# Tuning a minibinder against a Prescottella DUF7264 protein

The target, a DUF7264 domain-containing protein from Prescottella: MAEKMFGWQPTKRGMILSAGADFAQALRQKNSAGVFPEGTTARIDFVVDDEVIATWPATVEETEVSWLVQSTEADEIPDRAGYRLYISFPFDPPLDMLWFHGAVQRKQ

The starting design, an 85-residue minibinder: GYVEAELIDLPDGKTYALNLWVYPEDGDENLYRNAGTTFKKSDSIDKTERLFSYVLIDMAIAYDLSQSEVDQVRKLMDETDKKVQ

Here is the predicted structure of the unmutated complex.
Amino acid sequence: MAEKMFGWQPTKRGMILSAGADFAQALRQKNSAGVFPEGTTARIDFVVDDEVIATWPATVEETEVSWLVQSTEADEIPDRAGYRLYISFPFDPPLDMLWFHGAVQRKQ
Amino acid sequence: GYVEAELIDLPDGKTYALNLWVYPEDGDENLYRNAGTTFKKSDSIDKTERLFSYVLIDMAIAYDLSQSEVDQVRKLMDETDKKVQ
């Protein structure tokens, strides 16, 4: 049996961006896990050389976290930028969790 | 897949750690996903239950849990609540 690890394991997932295309993505609650409490926020941070170069805030609704980012803004993210997708729950202090991380792969 | 949990009374005598492991449906136990949180023994029941609800939401989306896995996590969290009351 492999030794179990402790702590939160964020999910690694690549992100595709295409020249001239908007970035539209949604993450929806399914399987009746609950609703996002009022005050929940989410964001995507893009990182190059250990610096955050852009942050895209989400729209958060009861069962959905979504982004609609225009291509003029999305085109500014370089190929191979790292990204980190965070959720922040309304706790005291706020509870910040990293759900996804990965690298940008530009297509065309 | 299936979910396991472990409640640890940390050495400071003031803090619990709840650890959760989600194993894949195909049975390869080396490909598990792990989650966890800590909470103080002095935290109210309401505060602890809110924290657990957030962890379940985190796991459900980030790990893409099935309904069975959500139900298992919820059951284990309920059992934990009973142990710490």

The binder's strands meet the target's N-terminal loop around Lys4, Phe6 and Trp8. Its first helix lies against a largely hydrophobic surface that includes target Trp8, Phe36, Phe89, Phe91 and Trp99, while the following loop and second helix reach target Asn31, Ser32 and Ala33.

All structures and outcomes here are computed, and none is confirmed by experiment. Each trial modifies the baseline, meaning the best design so far.

## Ile57→Phe

Q: Binder Ile57, in the first helix, rests against target Gln29, Phe36 and Phe89. Does Ile57→Phe compromise recognition?

A: Yes, predicted recognition suffers. The ring adds contacts with target Ala33, Gly34 and Val35, but may crowd that loop.

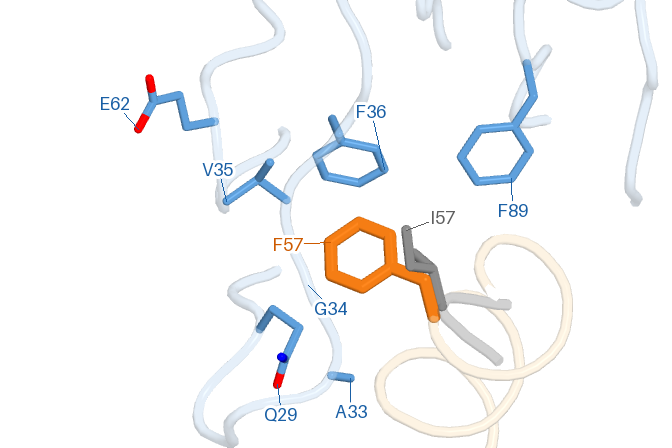
Ile57→Phe, with the old side chain gray, the new one orange and target residues, including Gln29, Phe36 and Phe89, blue. In every panel, a dashed line is a polar contact in that particular model; the discussion ignores those that don't recur across predictions.

## Leu65→Gln

Q: Binder Leu65, between the helices, hydrogen-bonds through its backbone to target Asn31. Is Leu65→Gln at least as good as the baseline?

A: No, it is predicted to fall far short, with no reliable placement. Glutamine offers the same backbone, so leucine's side chain may support the binder's own shape.

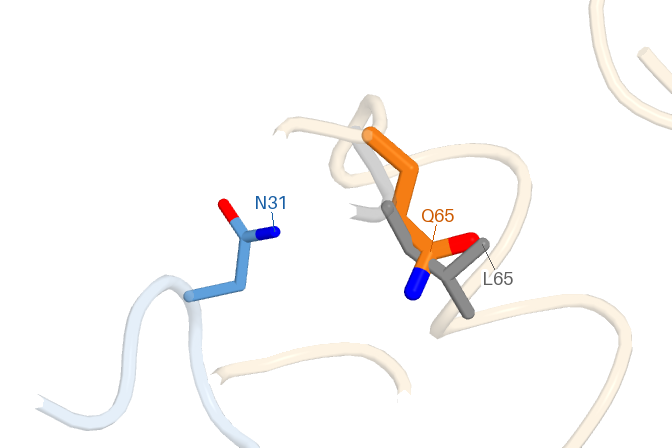
Leu65→Gln beside target Asn31.

## Tyr63→Glu and Gln67→Met

Q: Binder Tyr63, ending the first helix, touches target Trp8 and Gln9; binder Gln67, in the second, hydrogen-bonds to target Asn31 and Ser32. Does binding rise after Tyr63→Glu and Gln67→Met?

A: No, predicted binding falls sharply, and the complex becomes uncertain. Lost aromatic packing could contribute, but either substitution may be responsible.

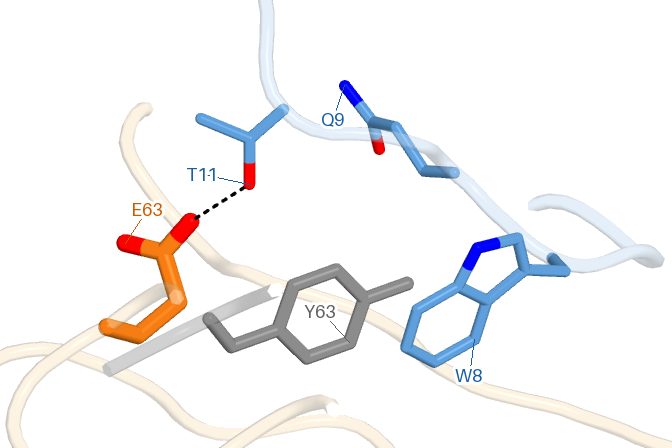
Tyr63→Glu near target Trp8, Gln9 and Thr11.

## Glu6→Ile and Asn19→Met

Q: On the binder's first and second strands, Glu6 grazes target Phe6 and Asn19 packs against it. How do Glu6→Ile and Asn19→Met change binding?

A: They severely erode modelled binding, leaving no dependable pose. Hydrophobic side chains seem natural partners for phenylalanine, so the contacts do not explain this.

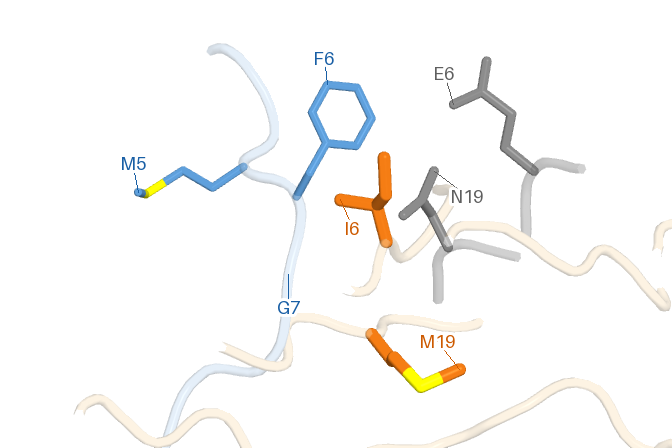
Glu6→Ile and Asn19→Met around target Phe6.

## Tyr63→Arg

Q: Binder Tyr63 leans on target Trp8 and hydrogen-bonds to the backbone of target Gln9. After Tyr63→Arg, does binding go down?

A: Yes, predicted binding drops steeply, and no convincing arrangement emerges. A flexible, charged side chain probably replaces the ring poorly.

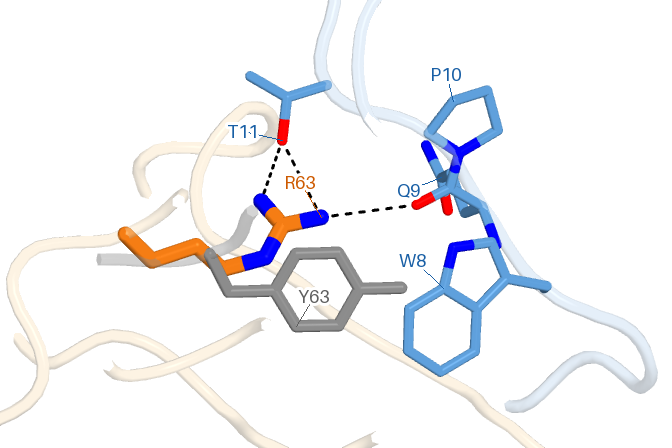
Tyr63→Arg near target Trp8, Gln9 and Pro10.

## Tyr63→Asp

Q: Tyr63→Asp exchanges the same binder ring, beside target Trp8 and Gln9, for a short acid. Does it compromise recognition?

A: Yes, predicted recognition is badly compromised, and the binder's placement is unclear. Both charges fare poorly, suggesting that this position needs nonpolar packing.

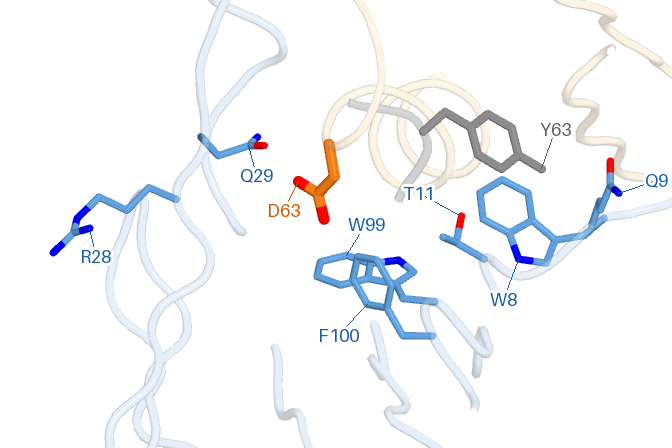
Tyr63→Asp with target Trp8, Gln9 and Trp99.

## Tyr54→Trp and Arg74→Phe

Q: Binder Tyr54, in the first helix, nestles among target Pro37, Phe89, Phe91 and Leu95. Binder Arg74, in the second, hydrogen-bonds to target Ser32's backbone. Can Tyr54→Trp with Arg74→Phe match the baseline?

A: No, computed binding falls far below it, without a trustworthy pose. Tryptophan may be too bulky, and phenylalanine's side chain cannot hydrogen-bond, but their effects are not separated.

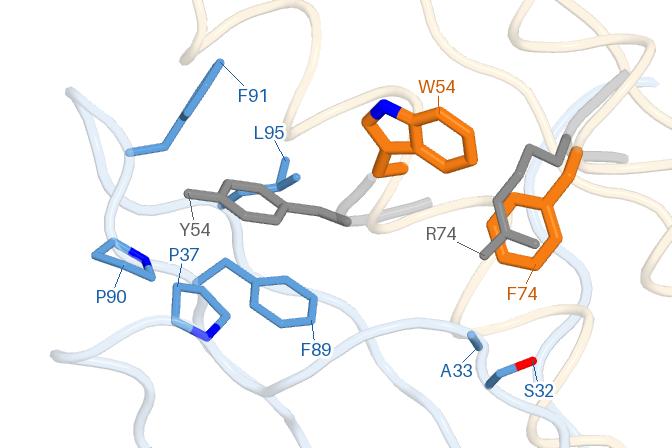
Tyr54→Trp and Arg74→Phe with target Ser32, Pro37, Phe89 and Phe91.

## Tyr63→Met and Gln67→Glu

Q: Binder Tyr63 contacts target Trp8 and Gln9, and binder Gln67 contacts target Asn31 and Ser32. Does binding rise after Tyr63→Met and Gln67→Glu?

A: No, predicted binding falls. Methionine keeps target Trp8 but loses Gln9, and glutamate finds no stable partner. These losses apparently outweigh gains such as binder Ile61 reaching target Phe100.

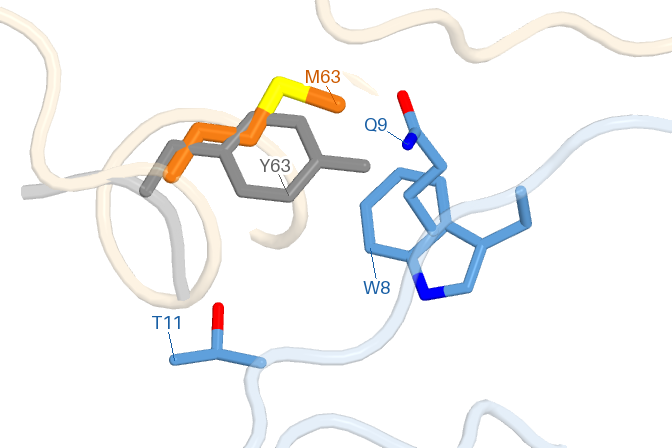
Tyr63→Met beside target Trp8 and Gln9.

## Ala35→Asn

Q: Binder Ala35, on the third strand, sits against target Trp8. What does Ala35→Asn do to binding?

A: It greatly weakens predicted binding, and the binder cannot be placed with confidence. There may be no room for a larger, polar group beside the tryptophan.

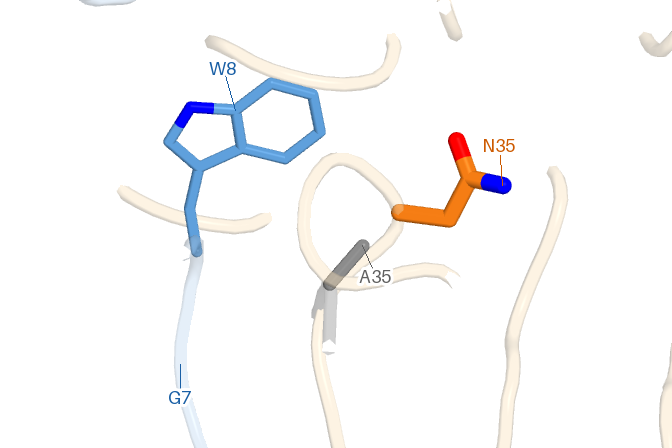
Ala35→Asn beside target Gly7 and Trp8.

## Leu65→Phe

Q: Binder Leu65 holds target Asn31 through a backbone hydrogen bond. Does binding go down after Leu65→Phe?

A: Yes, modelled binding plunges, with no well-defined complex. Since glutamine also does badly, the loop may depend on leucine's shape as well as its hydrophobicity.

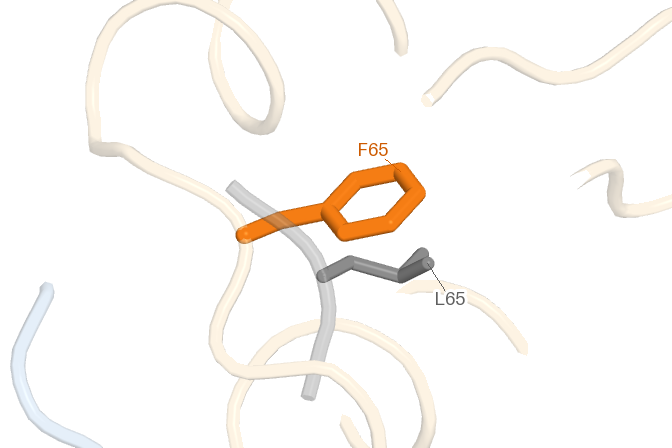
A close-up of the binder's Leu65→Phe substitution.

## Asn30→Gln and Gln67→Glu

Q: Binder loop residue Asn30 brushes target Ala2, while binder Gln67 hydrogen-bonds to target Asn31 and Ser32. Do Asn30→Gln and Gln67→Glu compromise recognition?

A: No, predicted recognition improves, and both enter the baseline, its first changes. The new residues only skim those same partners, so the contacts do not explain the gain, and neither earns credit alone.

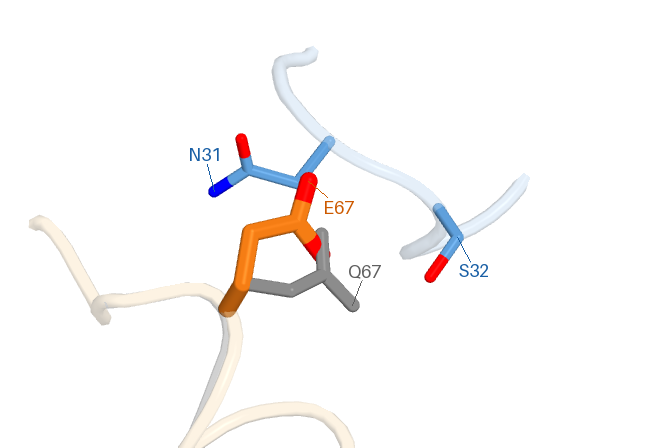
Gln67→Glu near target Asn31 and Ser32.

## Asp58→Ser

Q: Binder Asp58, in the first helix, lies against target Trp8, Met97 and Trp99, hydrogen-bonding to the last. Does Asp58→Ser clear the bar set by the baseline?

A: Yes, it surpasses it in predicted binding and is carried forward. Serine keeps those contacts, probably without the cost of burying a charge. Elsewhere, binder Tyr54 gains target Pro90, while binder Trp21 and Tyr32 lose some contact with the target's N-terminal loop.

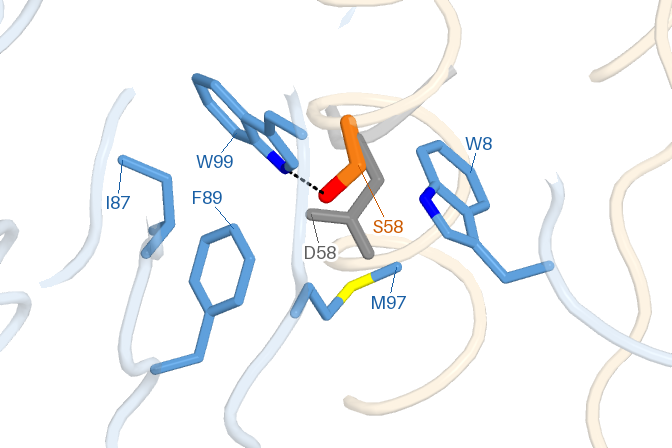
Asp58→Ser among target Trp8, Met97 and Trp99.

## Gln30→Leu

Q: Binder Gln30 lightly touches target Met1 and Ala2. Does binding rise after Gln30→Leu?

A: No, predicted binding stays about flat, so glutamine remains. Leucine packs against both residues and hydrogen bonds appear nearby, but gripping a presumably mobile chain end may add little.

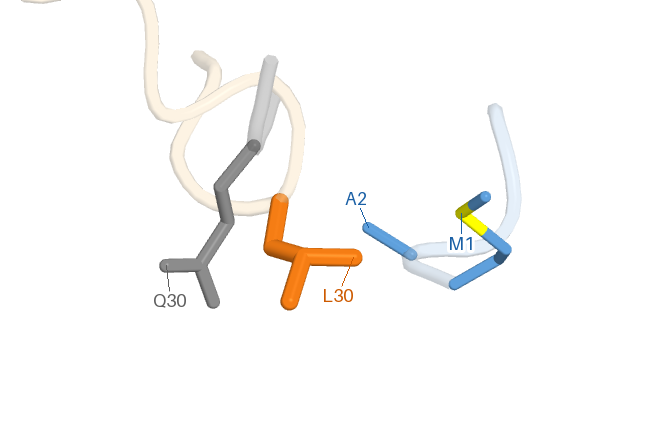
Gln30→Leu beside target Met1 and Ala2.

## Ser58→Gly and Ala62→Gly

Q: Binder Ser58 and Ala62, a helical turn apart, both meet target Trp8 and Trp99. How do Ser58→Gly and Ala62→Gly change binding?

A: They erode predicted binding and are dropped. Packing fades at both positions, and the hydrogen bond to target Trp99 disappears. Either glycine may leave a gap or loosen the helix.

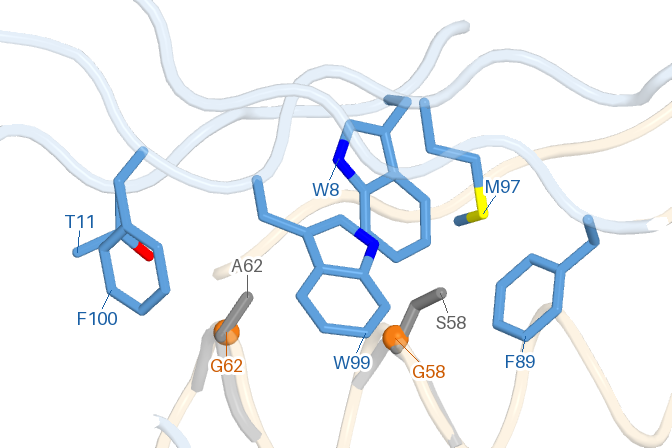
Ser58→Gly and Ala62→Gly near target Trp8, Met97 and Trp99.

## Gln30→Glu

Q: Binder Gln30 only just reaches target Met1 and Ala2. After Gln30→Glu, does binding go down?

A: No, computed binding stays roughly level, and the baseline stands. Glutamate makes no lasting target contact, which suggests a tolerant, peripheral position.

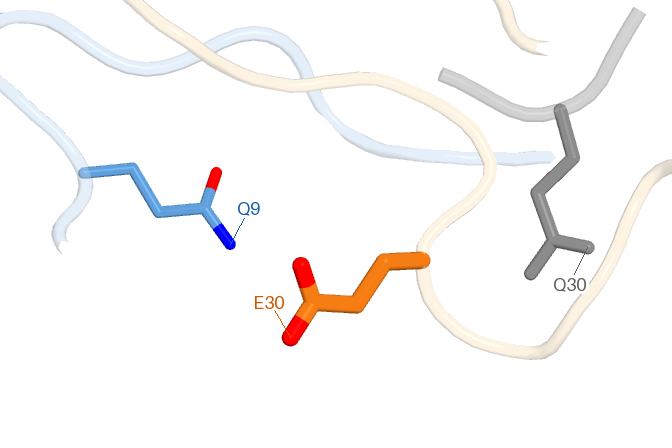
Gln30→Glu with target Gln9.

## Trp21→Tyr and Ile61→Trp

Q: Binder Trp21, on the second strand, touches target Lys4; binder Ile61, in the first helix, touches target Gln29, Phe36 and Trp99. Do Trp21→Tyr and Ile61→Trp compromise recognition?

A: No, predicted recognition is essentially unaffected, and neither is adopted. Those contacts persist, and the new tryptophan also reaches target Leu27, Arg28 and Thr63. The substitutions may be neutral or offset each other.

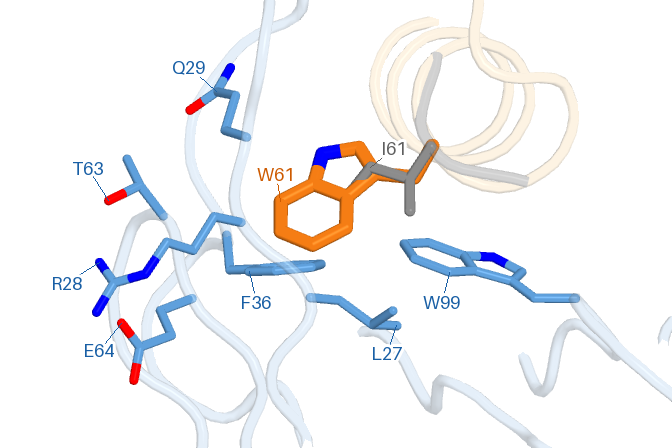
Ile61→Trp among target Leu27, Gln29, Phe36 and Trp99.

## Tyr63→Phe

Q: Binder Tyr63 packs against target Trp8 and hydrogen-bonds to target Gln9. Is Tyr63→Phe at least as good as the baseline?

A: Yes, it roughly matches it in predicted binding, though tyrosine stays. Phenylalanine keeps target Trp8 and loses Gln9, suggesting that the ring matters more than the hydroxyl.

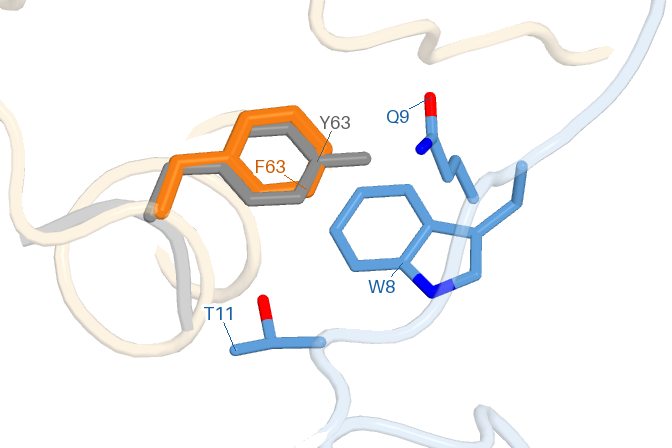
Tyr63→Phe beside target Trp8 and Gln9.

## What this target wants

The best design carries Asn30→Gln, Asp58→Ser and Gln67→Glu, and is predicted to bind far better than the start: GYVEAELIDLPDGKTYALNLWVYPEDGDEQLYRNAGTTFKKSDSIDKTERLFSYVLISMAIAYDLSESEVDQVRKLMDETDKKVQ

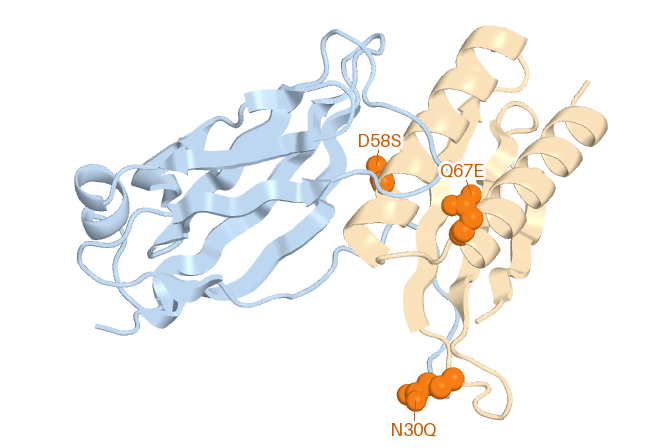
The final complex, with the target pale blue, the binder pale orange and the substituted side chains as orange spheres.

The predictions favor a binder helix fitted closely to the target's aromatic surface. Binder Tyr54 covers target Phe89 and Phe91, binder Ile57 and Ile61 meet target Phe36 and Trp99, and a small, uncharged hydrogen-bonding residue suits binder position 58. Around target Trp8, they favor the binder's compact Ala35 and Ala62 and an aromatic ring at position 63. Binder Asn34 and Gly36, never varied, hydrogen-bond to the backbone of the target's N-terminal loop. Leucine is preferred at binder position 65, whereas position 30 accepts varied chemistry.

In the binder, the predictions argue against charge at 63, asparagine at 35, phenylalanine at 57, glutamine or phenylalanine at 65, and paired glycines at 58 and 62. They also disfavor Glu6→Ile with Asn19→Met, and Tyr54→Trp with Arg74→Phe. Touching more of this target does not by itself improve predicted binding.